The target is a GDSL esterase/lipase from Trifolium.

Target sequence: MPLRLYDNGGRKFEIAGVGLLGCCPVFRLKNKTECVVEVNYWSVQYNKGLQSMLKEWQSENEGIIYSYFDTYSAMSSLIQSPASYGFTEVKGACCGLGELNARAPCLPVSNLCPNRQDHVFWDQFHPTEAASRIFVDKIFDGSSTYTSPINMRQLVAA

Starting minibinder sequence: MKLKSSTRMYYLTVLRNFLEYFKKDGLKVRPYIIRVKKRPGDIEVVYFVFRQPDDEIVVIIPFFGPPEEELDDEEEEDDEDLEDLYDELEKLQ

This is the structural model for those sequences.
Amino acid sequence: MPLRLYDNGGRKFEIAGVGLLGCCPVFRLKNKTECVVEVNYWSVQYNKGLQSMLKEWQSENEGIIYSYFDTYSAMSSLIQSPASYGFTEVKGACCGLGELNARAPCLPVSNLCPNRQDHVFWDQFHPTEAASRIFVDKIFDGSSTYTSPINMRQLVAA
Amino acid sequence: MKLKSSTRMYYLTVLRNFLEYFKKDGLKVRPYIIRVKKRPGDIEVVYFVFRQPDDEIVVIIPFFGPPEEELDDEEEEDDEDLEDLYDELEKLQ
Repeated sequence: MPLRLYDNGGRKFEIAGVGLLGCCPVFRLKNKTECVVEVNYWSVQYNKGLQSMLKEWQSENEGIIYSYFDTYSAMSSLIQSPASYGFTEVKGACCGLGELNARAPCLPVSNLCPNRQDHVFWDQFHPTEAASRIFVDKIFDGSSTYTSPINMRQLVAA
Repeated sequence: MKLKSSTRMYYLTVLRNFLEYFKKDGLKVRPYIIRVKKRPGDIEVVYFVFRQPDDEIVVIIPFFGPPEEELDDEEEEDDEDLEDLYDELEKLQ
């Protein structure tokens, strides 16, 4: 599909890496509520490969301009400094059942947390809307900490 | 189209956030989604395509895995034809 988009004139690409997956509520269940280091290691390796592939893709295809968003680092920031973003719950899901509210997906029978705005995670795997807004803010206007070689605002203007 | 309820809600949330950014900048874009079942395993990749008069901006975001019940299912899902999702996304505009 990316080759088809390129053939149709697509030249500007915003690519996000995988996040801090081992810290999702469903994985924490397997590790006494702590992040699963092995899953996070996989995320790092996947992202390294992705970045290498993007550089190769650009060198092989004339006119490609891209912005890479370091989702892993952005999620790490939310989890390590939650109060800076208005979060108080970084381990459990807002919607689910059981331990960490993450033993089941978000279903009509699931328990809903009282304040989704202070949770990083909505369900077993997905960030809340509040977290998603922070990611999109960083995608568009983030510094070189989170985006490289340019951010999305620069990509759009190019 | 085989988007899961919670995964689809998250895709639409992310899309809405991008559209709000474009609207704030006064950029008129036409969005649509291409979902691609990628490598066998646990990551779905979603392409958001934002068309402008003169070019396209393609956003490629990995979303983690399907619900547990579908992990052992050989999904025959083909995300290259997402016209149903495109129609739904136009309702968000």

All structures and binding outcomes here are computed predictions, untested by experiment.

## Round 1: V59N

Binder V59, on strand 3, rests against target E14 and M152. If V59N were the only difference from the template (the best design so far), would binding remain the same?

No, it is predicted to fall sharply. The variant cannot be placed reliably on the target. A polar amide probably makes a poor replacement for valine beside the nonpolar M152.

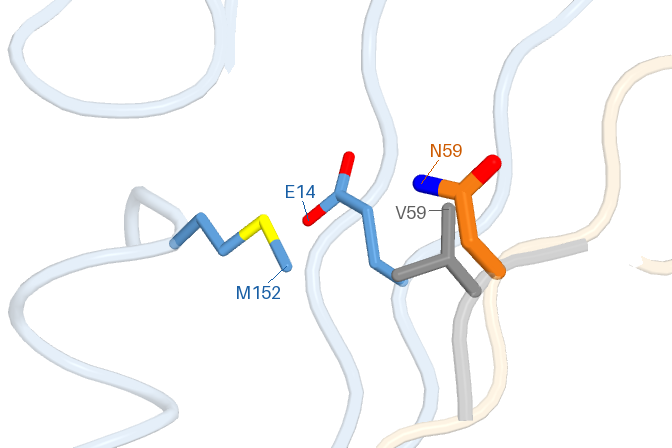
V59N near target E14 and M152, with the old side chain gray, the new one orange and target residues blue. Each close-up shows one of several predicted models, with close polar atoms joined by dashes; the text counts only contacts that most of the models share.

## Round 2: F22L

Binder F22, on helix 1, lies against target F140 and M152. Is F22L likely to hurt the interaction?

Yes, the prediction is that it does. Leucine keeps F140 but loses M152, suggesting that this patch needs the ring's reach as well as its hydrophobicity.

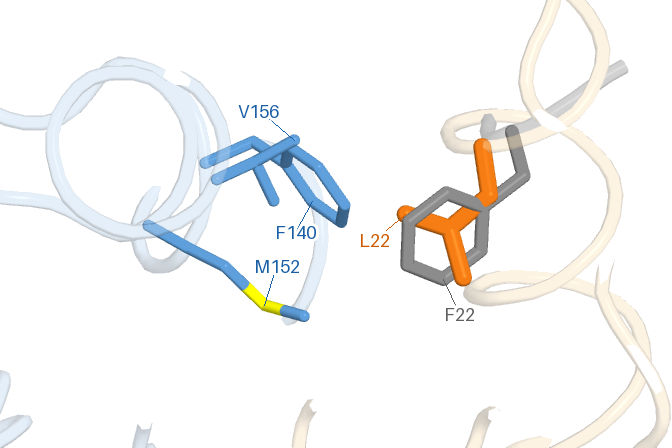
F22L with target F140, M152 and V156.

## Round 3: F18V

Binder F18, also on helix 1, nestles among target V136, I139, F140 and M152. Does F18V reduce affinity?

Yes, predicted affinity decreases. Valine reaches only V136 and F140, and binder V59 also loses M152. Despite new contacts elsewhere, the smaller side chain likely leaves this hydrophobic patch underfilled.

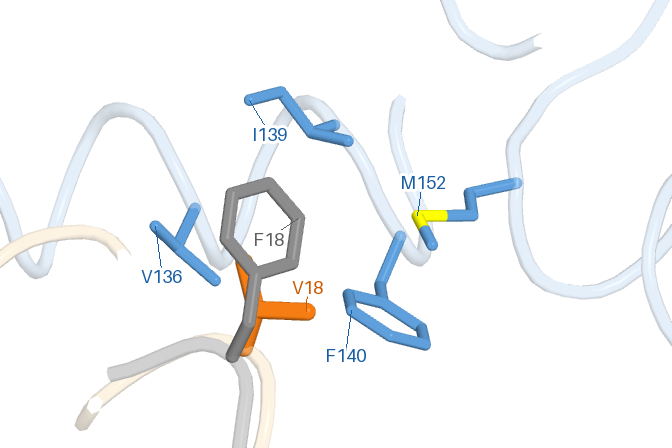
F18V with target V136, I139, F140 and M152.

## Round 4: V59F

The template still has V59 against target E14 and M152. What would you expect V59F to do to binding strength?

It is predicted to weaken it. The ring keeps E14 but trades M152 for I139, and binder N17 loses its hydrogen bond to target S132. Together with round 1, this suggests that both size and nonpolar character matter here.

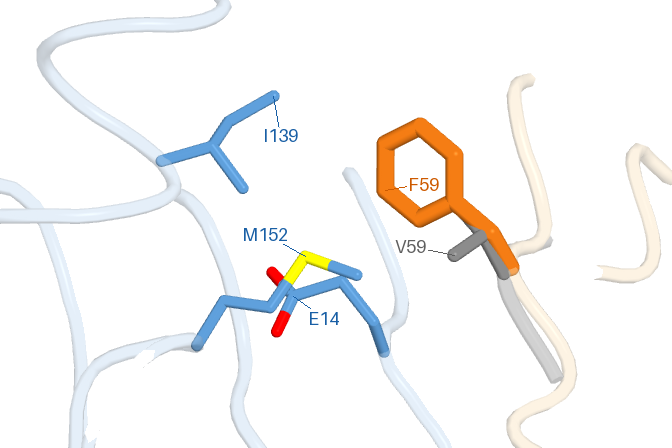
V59F with target E14, I139 and M152.

## Round 5: F22K

Binder F22 covers target F140 and M152. Suppose someone claims that the F22K variant binds better than the template. Do you agree?

Disagree; it is predicted to bind far worse, and no dependable bound arrangement emerges. Leucine at least kept the site nonpolar, whereas lysine probably pays heavily for bringing a charge onto a greasy surface.

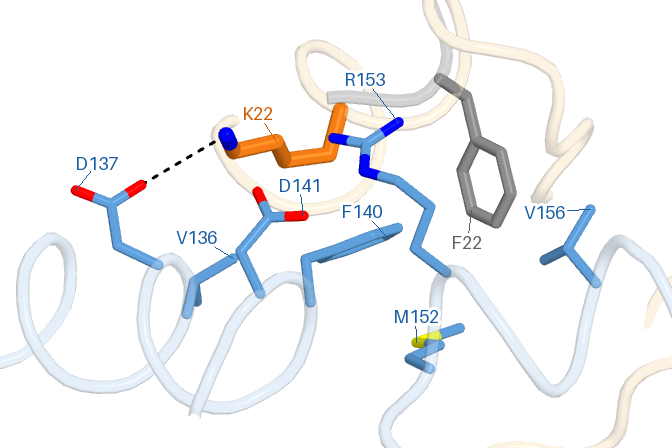
F22K with target V136, D137, F140, D141, M152, R153 and V156.

## Round 6: I57D

Binder I57, on strand 3, leans on target K12 and V156. How does the I57D variant stack up against the template?

It falls behind in predicted binding, and its position on the target is uncertain. Although aspartate could in principle pair with K12, it likely sacrifices nonpolar contact with V156 and the lysine's hydrocarbon stem. It also favors strands less than isoleucine does.

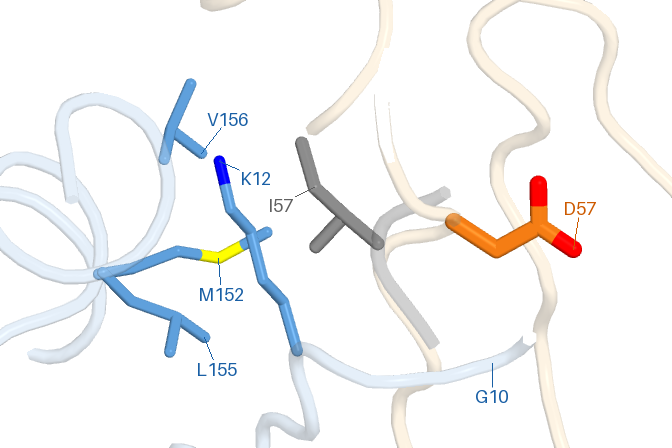
I57D with target G10, K12, M152, L155 and V156.

## Round 7: D25T

Binder D25, on helix 1, forms a salt bridge with target R153. With D25T as the only change, would binding stay the same?

No, it is expected to decrease. Neutral threonine merely grazes R153. A new contact between binder L27 and target V156 apparently cannot make up for the lost charge pair.

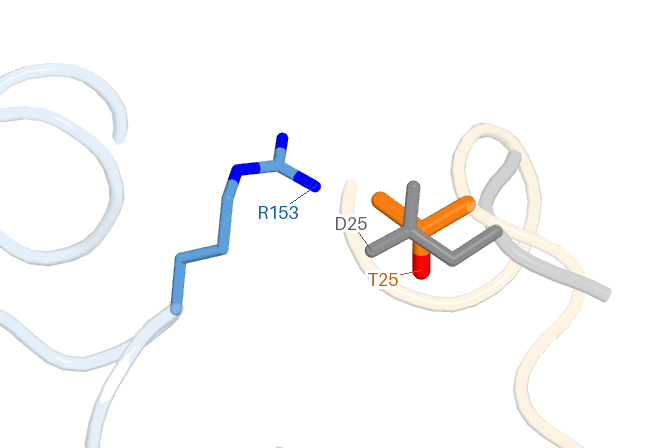
D25T with target R153.

## Round 8: I43K

Binder I43 sits in a loop against target W42 and Y46. Is I43K likely to harm the interaction?

No, the predicted interaction stays about the same, and the template keeps isoleucine. Lysine finds no lasting partner on the target. The original contact may contribute little, and a flexible, charged side chain can turn toward water.

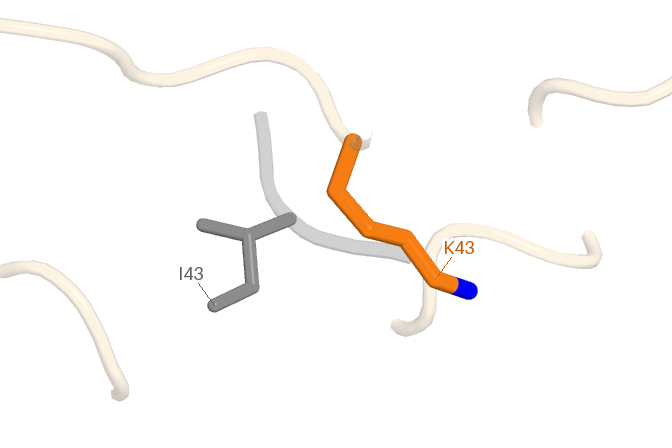
I43K, with the old binder laid onto the new pose and no target residue near enough to be drawn.

## Round 9: F18E and E20D

On helix 1, binder F18 contacts target V136, I139, F140 and M152, while E20 forms a salt bridge with target R133. Do F18E and E20D together reduce affinity?

Yes, predicted affinity drops steeply, with no trustworthy model of the complex. Burying glutamate in the hydrophobic patch is a plausible cause, given round 3. The shorter aspartate might also miss R133, and this round cannot separate the effects.

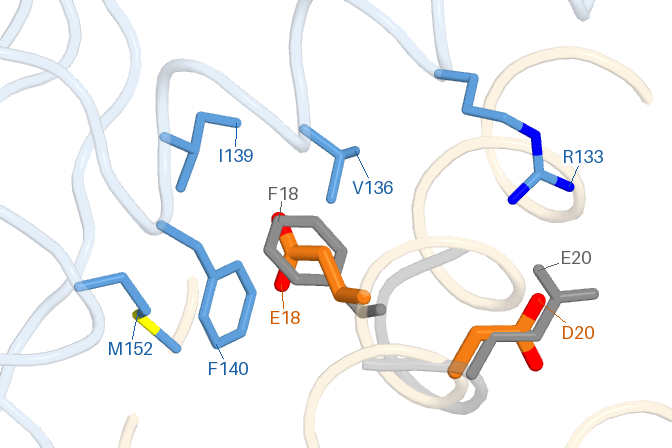
F18E and E20D with target R133, V136, I139, F140 and M152.

## Round 10: I43Y

Binder I43 still touches target W42 and Y46. What should I43Y do to binding, if anything?

It weakens binding in the prediction. Tyrosine makes no consistent contact with these aromatic neighbors, and binder N17 loses its hydrogen bond to target S132. Lysine had the same losses without the penalty, so the contacts leave this result unexplained.

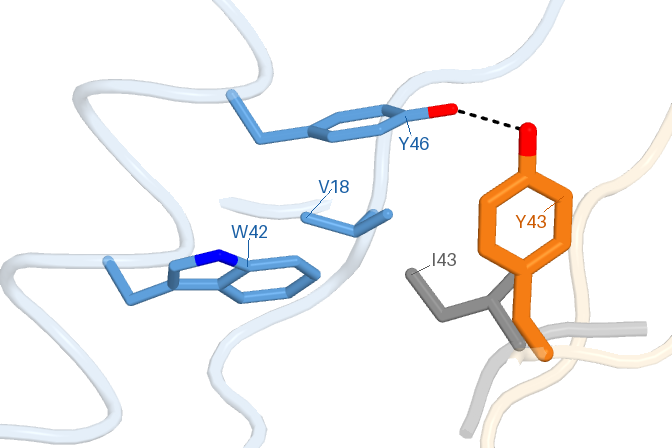
I43Y with target V18, W42 and Y46.

## Round 11: V14I

Binder V14, on helix 1, only brushes target S132. Would you agree that the V14I variant is a better binder?

Agree, it is predicted to bind better, and it becomes the template. Isoleucine lightly touches both S132 and V136, so its extra carbon may fill a small gap. Binder S6 gains a hydrogen bond to target D123 while N17 loses its bond to S132, but that exchange also occurs in rounds 2 and 8 without a benefit.

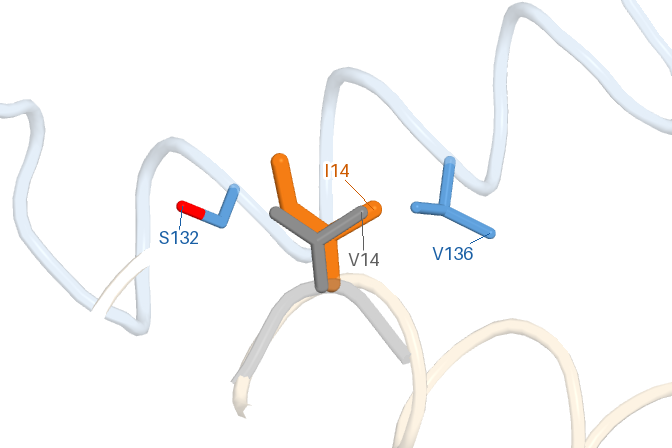
V14I with target S132 and V136.

## Round 12: P62L

Binder P62, on strand 3, fits against target A16, G17 and V18. How does the P62L variant compare with the template?

It is far behind in predicted binding. Leucine makes a backbone hydrogen bond with A16, but the close packing disappears and the binder shifts on the target. Proline's compact, rigid ring probably suits a spot too tight for leucine.

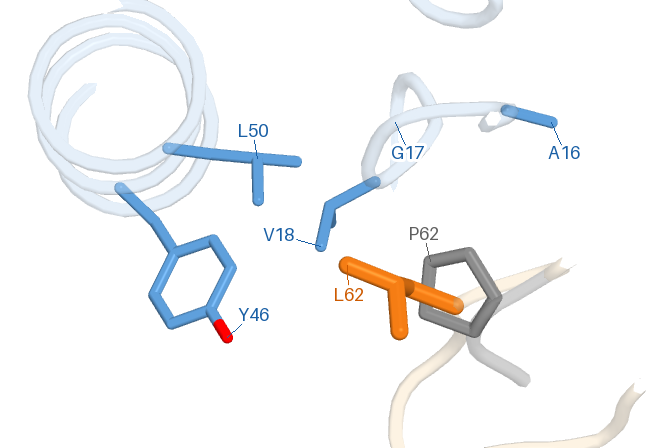
P62L with target A16, G17, V18, Y46 and L50.

## Round 13: T13Y

Binder T13, on helix 1, rests on target E129. If T13Y were the only difference, would binding be unchanged?

No, it is predicted to increase, and the swap joins the template. Tyrosine still lies against E129, perhaps covering more of it. The helix also seems better seated, as binder S6 meets target H126, M9 meets target W122, and N17 regains its hydrogen bond to target S132.

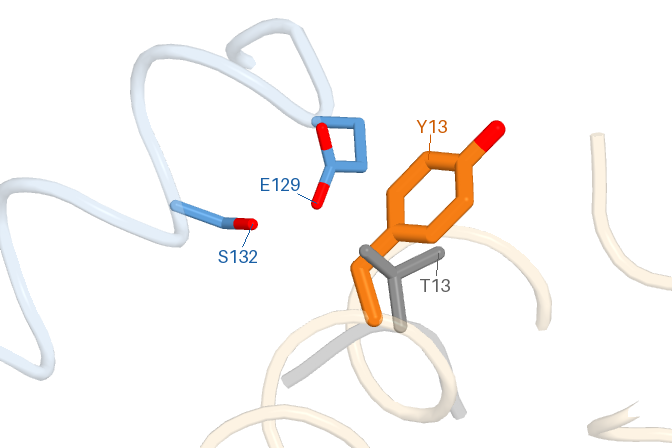
T13Y with target E129 and S132.

## Round 14: I43H and V59I

Binder I43 now touches target Y46, and V59 contacts target E14 and M152. Are I43H and V59I together likely to hurt the interaction?

Yes, they are predicted to hurt it badly. Histidine only skims target L21, while isoleucine keeps valine's partners. Binder R16 gains a salt bridge with target E129, but the M9 and N17 contacts from round 13 disappear. Both positions have proved sensitive to some swaps, so neither can take the blame alone.

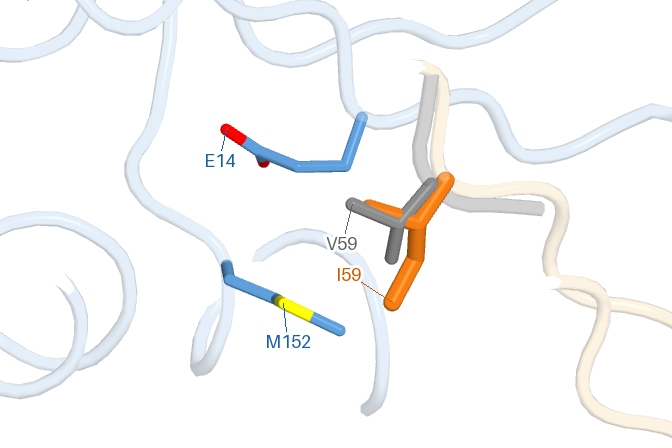
V59I with target E14 and M152.

## Round 15: L3E

Binder L3, in a loop near the N-terminus, has no regular partner on the target. Does L3E lower affinity?

No, predicted affinity holds about steady, and the swap is not kept. Glutamate makes only glancing contact with target P108. This position probably lies too far toward the edge to matter much.

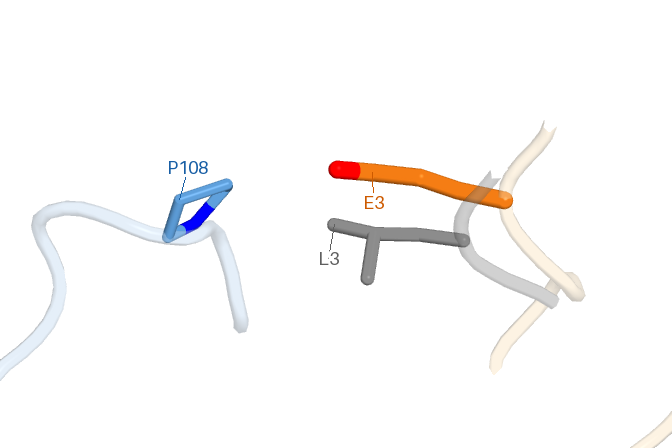
L3E with target P108.

## Round 16: M9R and I60A

Binder M9, on helix 1, lies against target W122. Binder I60, on strand 3, touches target I15 and makes backbone hydrogen bonds with E14 and A16. What would you expect from M9R and I60A together?

They are predicted to strengthen binding, and both enter the template. Arginine stays against W122, despite approaching the like-charged target R116. Alanine gives up I15 but keeps the backbone bonds. New contacts join binder V36, E56 and Q93 to target M1, G10 and R116, respectively, while binder S6 loses its partners. Arginine may pair well with the tryptophan ring, or alanine may let the strand settle, but neither swap is tested alone.

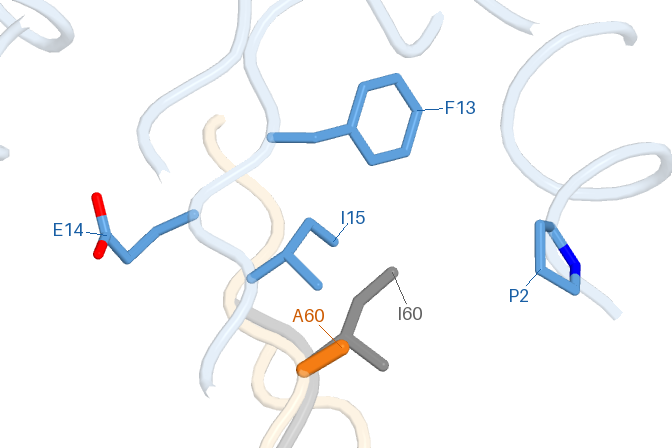
I60A with target P2, F13, E14 and I15.

## Round 17: T7S and F64I

Binder T7, on helix 1, hydrogen-bonds to target H126, and loop residue F64 now lies against target F27 and F125. Do you agree that T7S with F64I makes a better binder?

Disagree; predicted binding is about equal, so the template stands. Serine scarcely reaches H126. Isoleucine keeps F125, exchanges F27 for target L21 and makes a backbone hydrogen bond to H126. Gains and losses may cancel, or both may be small.

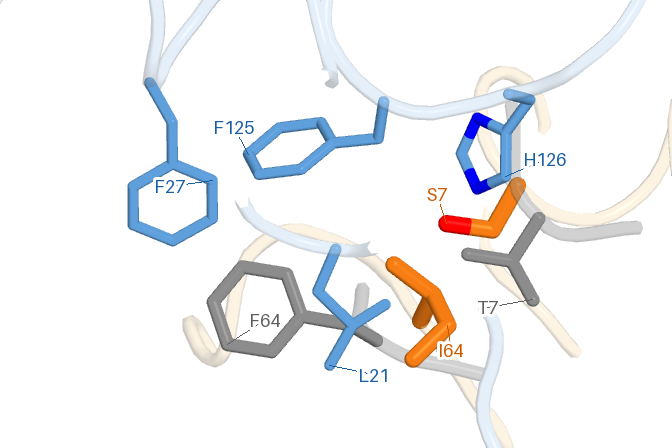
T7S and F64I with target L21, F27, F125 and H126.

## What the predictions favor

The best design is the round 16 template, carrying V14I, T13Y, M9R and I60A. It is predicted to bind far better than the start, with a confidently modelled interface.

Final sequence: MKLKSSTRRYYLYILRNFLEYFKKDGLKVRPYIIRVKKRPGDIEVVYFVFRQPDDEIVVAIPFFGPPEEELDDEEEEDDEDLEDLYDELEKLQ

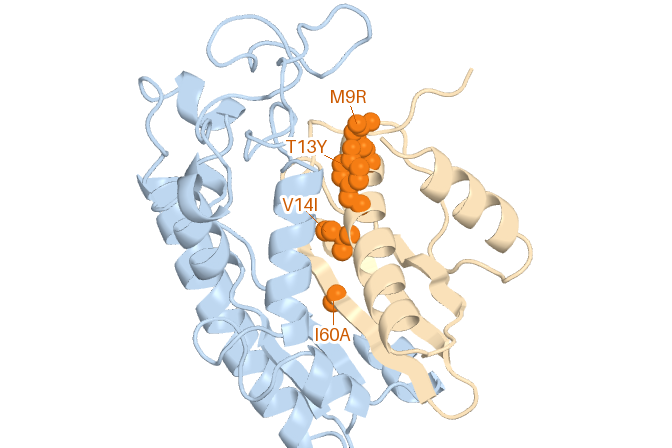
The final complex, with the target pale blue, the binder pale orange and side chains that differ from the start as orange spheres.

The predictions favor large aromatic side chains at binder positions 18 and 22, covering the target's hydrophobic patch around F140 and M152. Along the same helix, they favor isoleucine at 14, tyrosine at 13 and an acid at 25 facing target R153. Binder E20 also pairs with target R133, though it is never changed alone.

Binder strand 3 joins the target's strand through backbone hydrogen bonds at positions 58 and 60. It fares best with a nonpolar residue at 57, valine at 59 and proline at 62. Alanine at 60 and arginine at 9 are supported only as a pair.

The changes to avoid are smaller or charged side chains at 18 and 22, polar ones at 57 and 59, extra bulk at 59 and 62, and loss of the charge at 25. Position 3 appears forgiving, while position 43 tolerates lysine but not tyrosine.